User: The target is a JAB domain-containing protein from Hyphomicrobiales.

Target sequence: MWLVLGLRSRGQGRRESGAFLLGKWNGSTGRVKRVVFYDDLDPNAYQHGIITFHGHGLAALWAICRNTGLEVLADCHTHGNQNTGQSVTDQRNPMIPEVGHVALIFPHFAHMAPWTARGVGVHQYLGSFRWCRHDKDGLSDRIRLLLW

Starting antibody Fv, numbered sequentially along each chain: VH: QVQLQQSDAELVKPGASVKISCKASGYTFTDYYMHWAKQKPEQGLEWIGYIDPGDGDTKYNEKFKGKATLTADKSSSTAYMQLNSLTSEDSAVYFCKREGLAHWGQGTTLTVSS VL: DIQMTQSPASLSVSVGETVTITCRASENIYEILAWYQQKQGKSPQLLVYAADKLFDGVPSRFSGSGSGTQYSLKINSLQSEDFGSYYCQHEEDFILTFGGGTRLEIK

Computed backbone of the complex, before any changes:
Amino acid sequence: MWLVLGLRSRGQGRRESGAFLLGKWNGSTGRVKRVVFYDDLDPNAYQHGIITFHGHGLAALWAICRNTGLEVLADCHTHGNQNTGQSVTDQRNPMIPEVGHVALIFPHFAHMAPWTARGVGVHQYLGSFRWCRHDKDGLSDRIRLLLW
Amino acid sequence: QVQLQQSDAELVKPGASVKISCKASGYTFTDYYMHWAKQKPEQGLEWIGYIDPGDGDTKYNEKFKGKATLTADKSSSTAYMQLNSLTSEDSAVYFCKREGLAHWGQGTTLTVSS
Amino acid sequence: DIQMTQSPASLSVSVGETVTITCRASENIYEILAWYQQKQGKSPQLLVYAADKLFDGVPSRFSGSGSGTQYSLKINSLQSEDFGSYYCQHEEDFILTFGGGTRLEIK
Repeated sequence: MWLVLGLRSRGQGRRESGAFLLGKWNGSTGRVKRVVFYDDLDPNAYQHGIITFHGHGLAALWAICRNTGLEVLADCHTHGNQNTGQSVTDQRNPMIPEVGHVALIFPHFAHMAPWTARGVGVHQYLGSFRWCRHDKDGLSDRIRLLLW
Repeated sequence: QVQLQQSDAELVKPGASVKISCKASGYTFTDYYMHWAKQKPEQGLEWIGYIDPGDGDTKYNEKFKGKATLTADKSSSTAYMQLNSLTSEDSAVYFCKREGLAHWGQGTTLTVSS
Repeated sequence: DIQMTQSPASLSVSVGETVTITCRASENIYEILAWYQQKQGKSPQLLVYAADKLFDGVPSRFSGSGSGTQYSLKINSLQSEDFGSYYCQHEEDFILTFGGGTRLEIK
């Protein structure tokens, strides 16, 4: 619920926004415990209408993880239209370059129903800048997050 | 169809303990956190805490630490709240609420009197 | 911790009047705010989510508005069935925060 609304509000209807999903693994499924929006880690994350996330923001993220004992389960960001595929830039710049990492893409600057994962693009990193895309049910199989 | 069915009203004496249940149906019990809230007569709602039924993880409002203990039984799809060392200040209606916005139990009235 | 300050605490009005209830957050809550109606002896019922989105089946005389730290619930042309208590609620990281409530009494 607050993830979709937060992405929408921070995107202001005209720019991409993003967040890290922190939590705990239960087998192969991540259980979300906290959401950390990119602009809370780096005030300049949305400069020039694109996501530009710098190393000091990652250091702040890792500090939160150390202090809470939580892990980064996924990252997410928005696209301005219905296309939830990764751009070439997305594919070449994994936010967390670990095999198995999940990246989520929300359509329409997150102007979507906050109670469903329908329409969210689910991508999993395979290493060497390779990704696989999961179906609409793939979110619940990888990341346990109630959007409503 | 999501349903949260709470246990019946309780009348108990000061110093006792009580365990209120919330039986869930119509969804996958371990996919949603379960919240608990307190409402004294003609007063507002207070959040007590939550449990993640999938791994047993809990978080409590500081005001209720030591008073409330949240547990969940996956096999019966039932969440529990135990209240200890009861006083008249614990007399209230207690609600379970599933994660999300719309799903509340019907409430359980607890009366603590001598 | 985010605090929600709701006003007024109680209000006595006549059928047909317009009512506004306000909720102030201690910091920006990014429109992550719901409004609930509670009839005596019942559980809360969702009216508005996302600050301004009407839940299915809620009469159009109810409306929500606001952004940042200031939010309102408005009831136009009050009906006799609208008496009861009203609560705002914010959620962040699975922590629920309720406003103090507004008791709406019909004259």

None of these binders has been made or tested, so every structure and binding effect here is a prediction.

For the first round, VH L101I/VL Y30P: good idea or bad idea for binding?

Reply: Bad idea; predicted binding drops sharply. In CDR-H3, Leu101 rests against target Met1 and Trp148, whereas Ile reaches Met1 and Trp115. In CDR-L1, Tyr30 lies against target Arg10, while Pro meets Ser9 instead. VL Glu31 also loses its hydrogen bond to Ser9, and VL Asp93 its packing on Arg34. Proline may distort the loop, but either change could be responsible. The starting design remains the template.

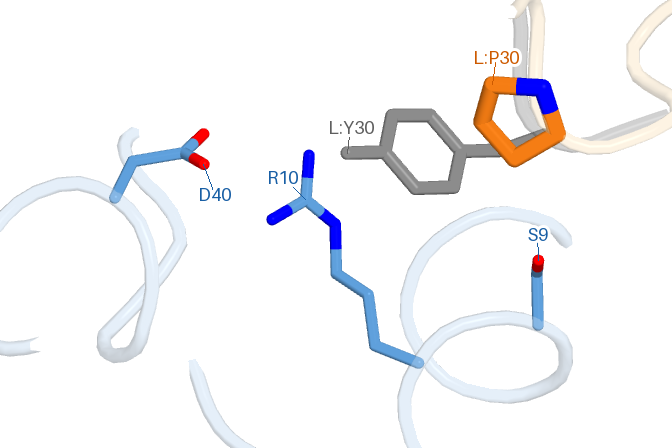
VL Y30P near target Ser9, Arg10 and Asp40, with the old side chain in gray, the new one in orange and target residues in blue. Here and below, any dashes link polar atoms that lie close in one sampled model; the text follows the consensus of the predictions, so the two can differ.

User: Is the VH E99L variant predicted to strengthen or weaken binding to the target?

Reply: Predicted to strengthen it. Glu99 in CDR-H3 sits against target Leu146, while Leu only grazes Leu145 and Trp148. VL Asp93 also loses a hydrogen bond to the backbone of target Val35. The gain therefore probably comes from taking a charge out of nonpolar surroundings, rather than from tighter packing. This becomes the template.

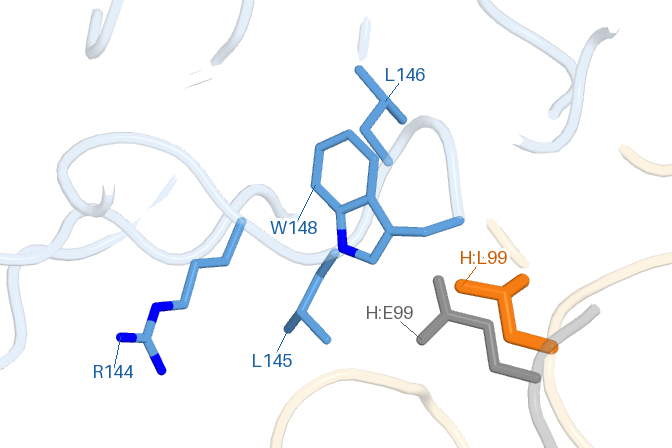
VH E99L beside target Arg144, Leu145, Leu146 and Trp148.

User: Would the binder bind better or worse after VH D55E?

Reply: Much worse, by prediction. Asp55 in CDR-H2 leans on target Arg31 and forms a salt bridge with Lys33, both on a strand. With Glu, the complex has no reliable pose. The charge is the same and the side chain just one carbon longer, which suggests that the precise fit matters. The template keeps Asp.

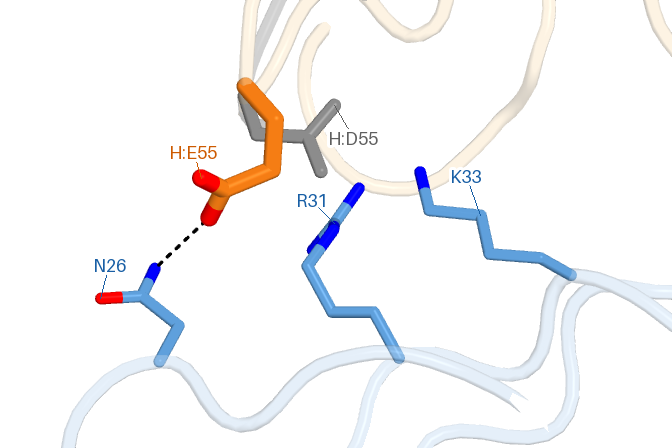
VH D55E with target Asn26, Arg31 and Lys33.

User: Is VL D93E/F94G a good or a bad idea?

Reply: A bad one, with a large predicted loss. In CDR-L3, Glu93 preserves Asp's contact with target Trp2 and its salt bridge to Arg34, but no longer packs against that arginine. Phe94 covers target Val32 and Lys33, whereas Gly makes no lasting contact. VH Leu99 picks up target Leu147, and VH Asp57 stops packing on Lys33. Losing the ring is a plausible cause, though it is not isolated. Neither change is kept.

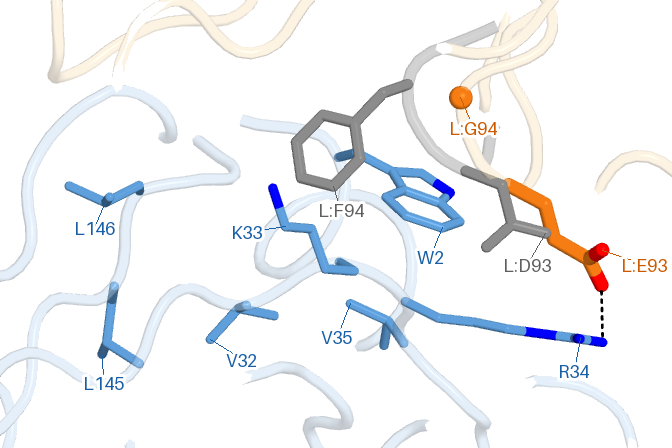
VL D93E/F94G near target Trp2, Val32, Lys33, Arg34 and Val35.

User: Should VH D55K/VL F94I strengthen or weaken binding?

Reply: It is predicted to weaken it greatly. No dependable pose emerges, so the new contacts are unknown. Lys55 replaces the acid paired with target Lys33 by a like charge, and Ile94 removes the flat ring lying on target Val32 and Lys33. Either could hurt, and the template stays as it is.

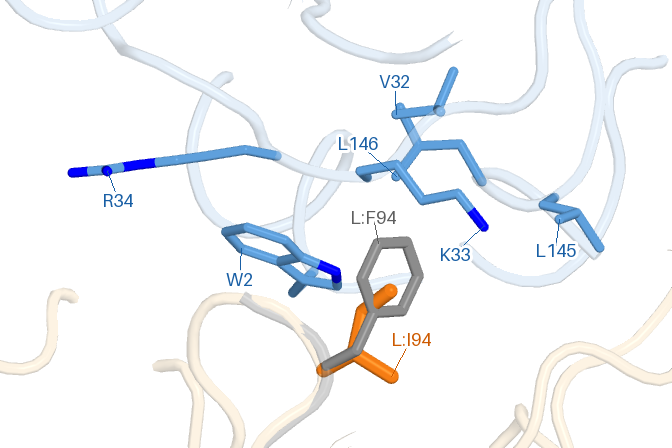
VL F94I laid onto the earlier design's pose, near target Trp2, Val32, Lys33 and Arg34.

User: Better or worse after VH D55Y?

Reply: Far worse, the prediction says, again with no trustworthy pose. Tyr is bulky and neutral, so it cannot reproduce Asp55's salt bridge with target Lys33 and may fit poorly beside Arg31. Asp stays.

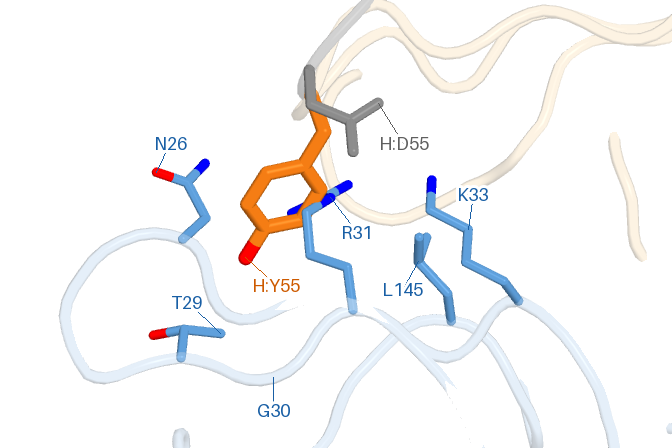
VH D55Y laid onto the earlier design's pose, near target Asn26, Arg31 and Lys33.

User: VH Y32P/D52G: good idea or bad?

Reply: Bad; expected binding falls steeply, and the binder's placement becomes uncertain. Tyr32 in CDR-H1 rests on target Trp148, and Asp52 in CDR-H2 forms salt bridges with target Arg31 and Lys33. Pro and Gly remove that aromatic ring and that charge, and both can alter loop shape. Their effects cannot be separated, and neither enters the template.

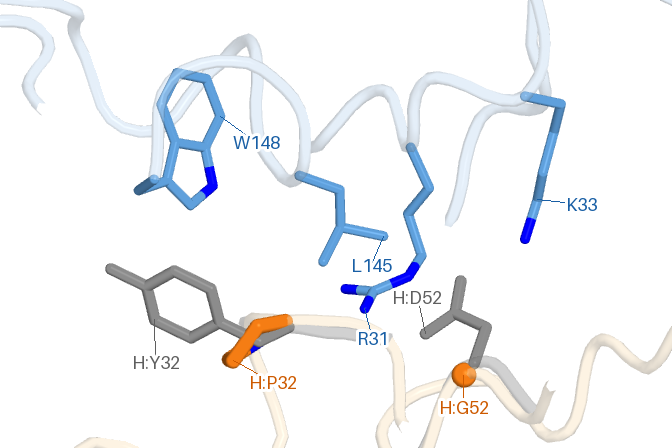
VH Y32P/D52G laid onto the earlier design's pose, near target Arg31, Lys33 and Trp148.

User: Is VH D57S predicted to strengthen binding or weaken it?

Reply: To weaken it, by a lot. Asp57 in CDR-H2 forms salt bridges with target Lys24 and Lys33 and packs against the latter. Ser offers only a hydrogen bond to Lys33. Since this is the only change, it suggests that this basic patch needs a negative charge, and that polarity alone falls short. The template keeps Asp57.

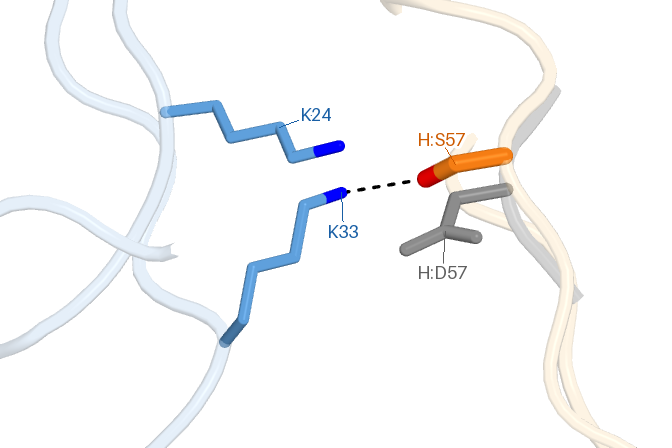
VH D57S facing target Lys24 and Lys33.

User: Would binding be better or worse with VL F94H?

Reply: Neither; it is predicted to be similar. Where Phe lies on target Val32 and Lys33, His touches Trp2, Lys33 and Trp148 and hydrogen-bonds to the Val32 backbone. VH Tyr33 trades its own bond to that backbone for a main-chain bond with Trp148, and VL Asp93 gains bonds to Trp2 and the Val35 backbone. Meanwhile VH Asp57 loses its packing on Lys33, and VL Glu92 its packing on Trp2. Gains and losses seem to cancel, so Phe stays.

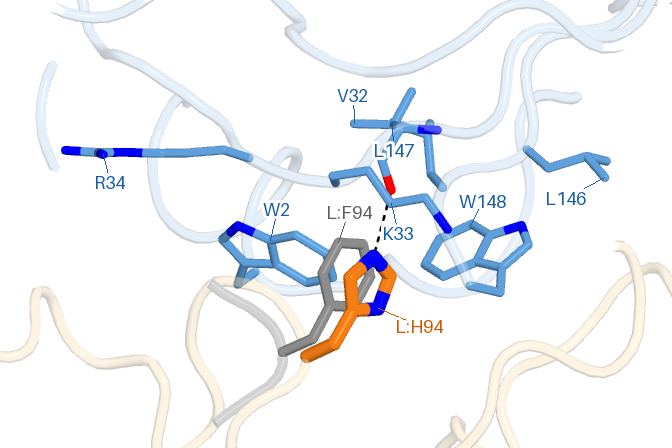
VL F94H among target Trp2, Val32, Lys33 and Trp148.

User: What about VH Y32I/VL D93I, good idea or bad?

Reply: Bad, with a major drop in predicted binding and no convincing pose. Ile32 takes away the aromatic partner of target Trp148. Ile93 puts a branched, nonpolar group where Asp touches target Trp2 and pairs with Arg34. Which matters more is unclear, and both are discarded.

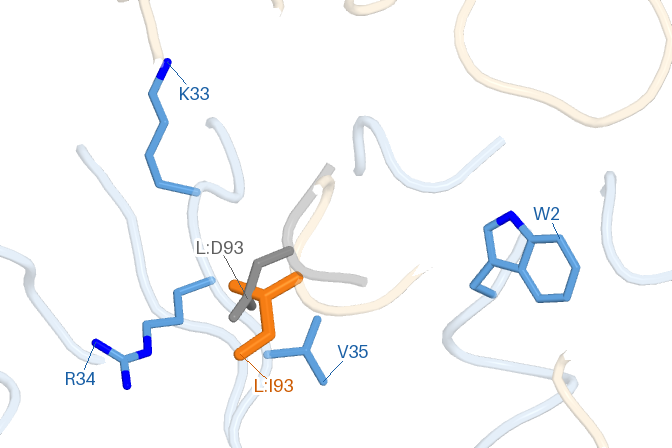
VL D93I near target Trp2, Lys33, Arg34 and Val35.

User: Does the prediction have VH L101Y/VL F94E strengthening or weakening binding?

Reply: Weakening it severely, with no settled pose to inspect. In the template, Leu101 touches target Met1 and Trp115, and Tyr might crowd them. Glu94 swaps the ring on target Val32 and Lys33 for a charge, which may be costly beside a valine even with lysine nearby. Neither effect is isolated, and the template is unchanged.

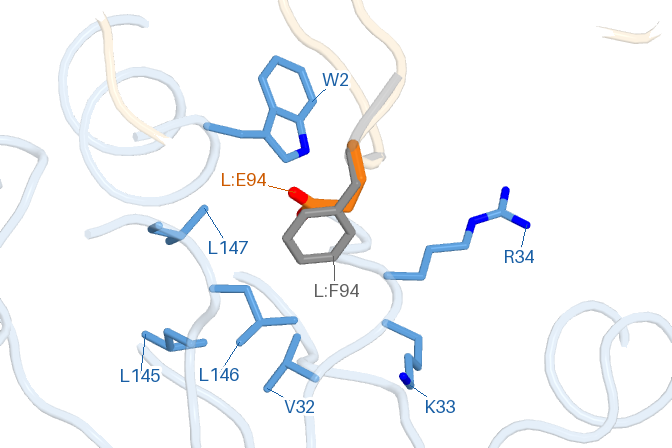
VL F94E near target Trp2, Val32, Lys33 and Arg34.

User: Would it bind better or worse after VH G54T?

Reply: Much worse, according to the model, which cannot place the binder with confidence. Gly54 only brushes target Arg31, so its contacts explain little. It sits between VH Asp52 and Asp55, and glycine may permit a backbone turn that aims those acids at the target, one that branched Thr would resist. Gly stays.

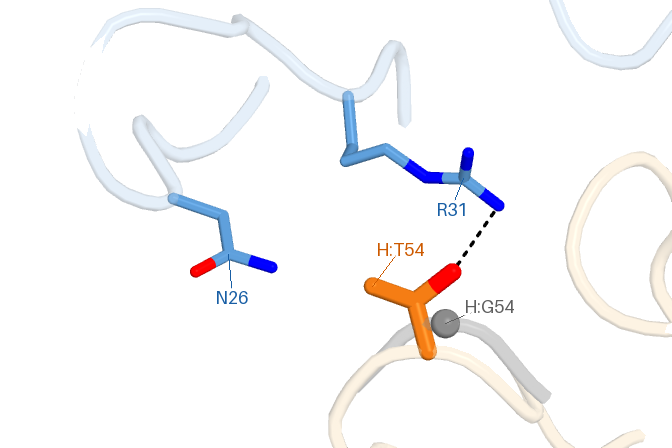
VH G54T beside target Asn26 and Arg31.

User: VL E92D/D93N: good or bad for binding?

Reply: Good; predicted affinity rises. Glu92 touches target Trp2, while the shorter Asp has no persistent contact. Asn93 gives up the salt bridge to target Arg34 but still nestles against Trp2 and Arg34, adding contact with Val35 and a hydrogen bond to its backbone. An amide can both donate and accept hydrogen bonds, which may suit this strand, though the credit belongs to the pair. Both changes enter the template.

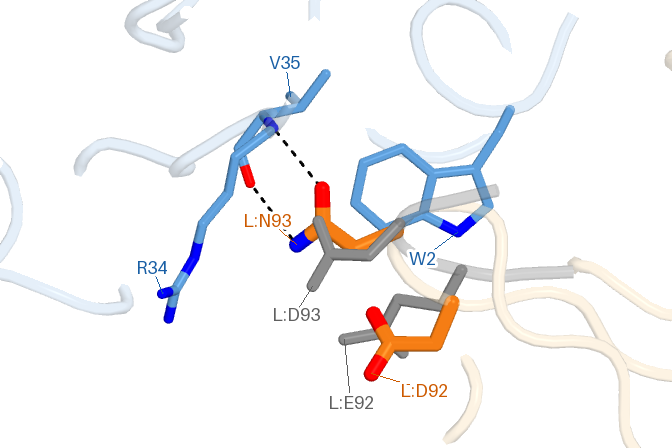
VL E92D/D93N with target Trp2, Arg34 and Val35.

User: Is VH L101D expected to strengthen or weaken binding?

Reply: Neither; predicted binding stays about the same. In the current template Leu101 touches target Met1, and Asp touches Trp115 instead. Tolerating so different a side chain suggests that Leu contributes little here. The change is not carried forward.

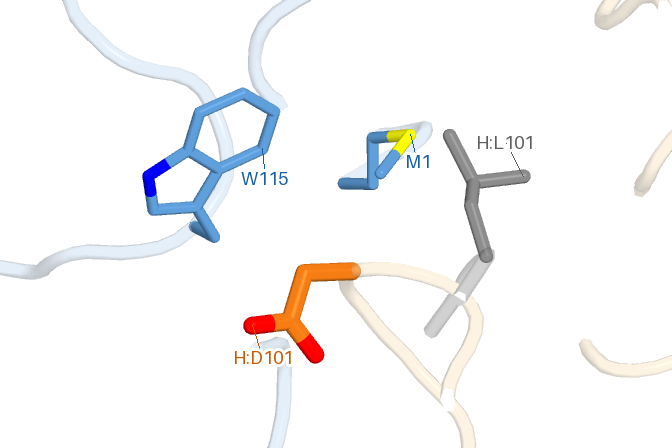
VH L101D near target Met1 and Trp115.

User: Better or worse with VH L99F/L101P?

Reply: Better, as predicted by the model. Leu99 meets only target Trp148, whereas Phe spans Met1, Pro114, Trp115 and Trp148. Position 101 shifts from Met1 to Trp115. VH Tyr33 gains a main-chain hydrogen bond with Trp148, framework VL Leu46 reaches Trp115, and VL Asp52 pairs with target Arg8. In exchange, VH Asp57 loses its salt bridge to Lys24 and VL Tyr30 its packing on Ser9. Phe plausibly fills a nonpolar pocket while Pro stiffens the loop, but they are only seen together. This is the new template.

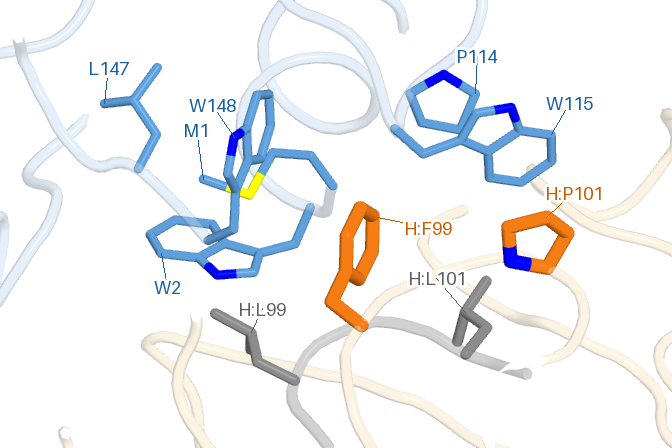
VH L99F/L101P among target Met1, Pro114, Trp115 and Trp148.

User: Is VH D55L a good idea or a bad one?

Reply: A bad one; modelled binding drops. Leu still touches target Arg31 and adds Lys24 and Asn26, but the salt bridge to Lys33 is gone. VH Tyr33 now hydrogen-bonds to Lys33, VH Asp57 regains Lys24 and VL Tyr30 regains Ser9, while VH Phe99 slips off Pro114. The extra contacts apparently cannot replace a well-placed short acid, so Asp55 stays.

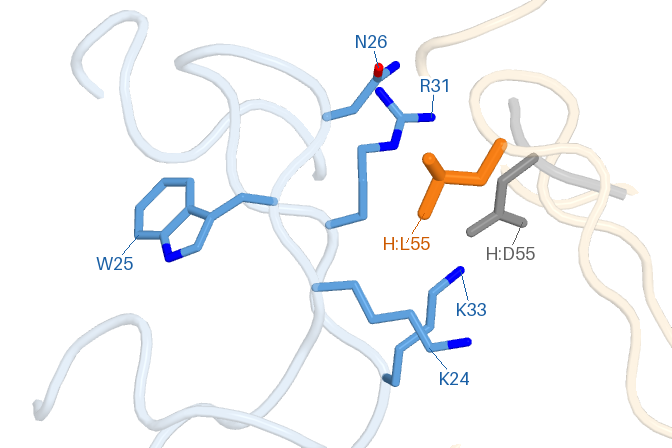
VH D55L near target Lys24, Asn26, Arg31 and Lys33.

User: Is VH D55Y/F99M predicted to strengthen or weaken binding?

Reply: To weaken it greatly. Tyr55 touches target Asn26 in place of Arg31 and Lys33. Met99 reaches only Leu146, leaving the pocket that Phe occupies. VH Tyr33's main-chain bond to Trp148 and VL Leu46's contact with Trp115 disappear too. D55Y alone is already very damaging on an earlier template, so Met's share is uncertain. Neither change is kept.

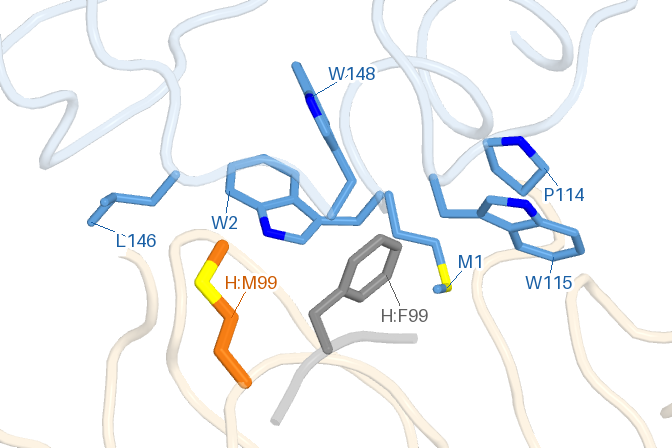
VH F99M near target Met1, Pro114, Trp115, Leu146 and Trp148.

User: Which design comes out best overall?

Reply: The template from round 15, carrying VH E99F/L101P and VL E92D/D93N relative to the start. It is predicted to bind far better than the starting design, with a confidently modelled interface.

Its sequence: VH: QVQLQQSDAELVKPGASVKISCKASGYTFTDYYMHWAKQKPEQGLEWIGYIDPGDGDTKYNEKFKGKATLTADKSSSTAYMQLNSLTSEDSAVYFCKRFGPAHWGQGTTLTVSS VL: DIQMTQSPASLSVSVGETVTITCRASENIYEILAWYQQKQGKSPQLLVYAADKLFDGVPSRFSGSGSGTQYSLKINSLQSEDFGSYYCQHEDNFILTFGGGTRLEIK

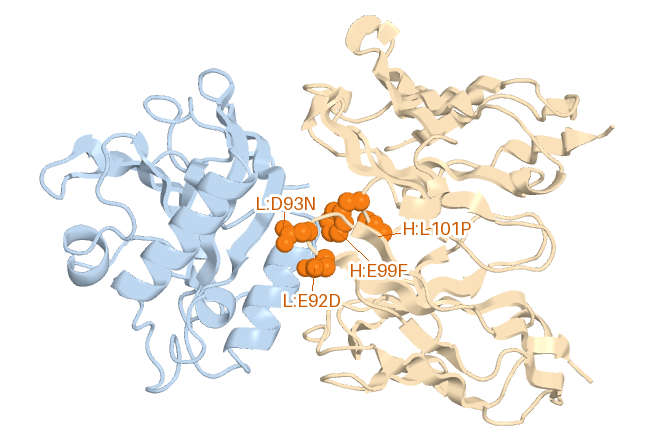
The whole final complex, with the target in pale blue, the binder in pale orange and side chains that differ from the start as orange spheres.

User: What does this target want from a binder?

Reply: The predictions favor acids facing its basic patch and rings against its nonpolar one. Target Arg31 and Lys33 are met by VH Asp52, Asp55 and Asp57, with Gly54 probably shaping the loop. Position 55 is especially particular, since Glu, Tyr and Leu each lower predicted binding on their own.

Around target Met1, Pro114, Trp115 and Trp148, the favored arrangement is VH Phe99 with Pro101, supported by VH Tyr32 and Tyr33 and by VL Leu46, Tyr49 and Phe55. At target Trp2 and the strand from Val32 to Val35, it is a small amide at VL 93, paired with Asp92, and a ring at VL 94, where His does about as well as Phe. VL Tyr30, Glu31 and Ile32 line the target's first helix.

The predictions argue against neutralizing VH Asp55 or Asp57, lengthening Asp55, putting a branched residue at VH 54 or leaving an acid at VH 99. Removing the rings at VH 32, VL 30 or VL 94 also looks risky, although that evidence comes only from paired changes.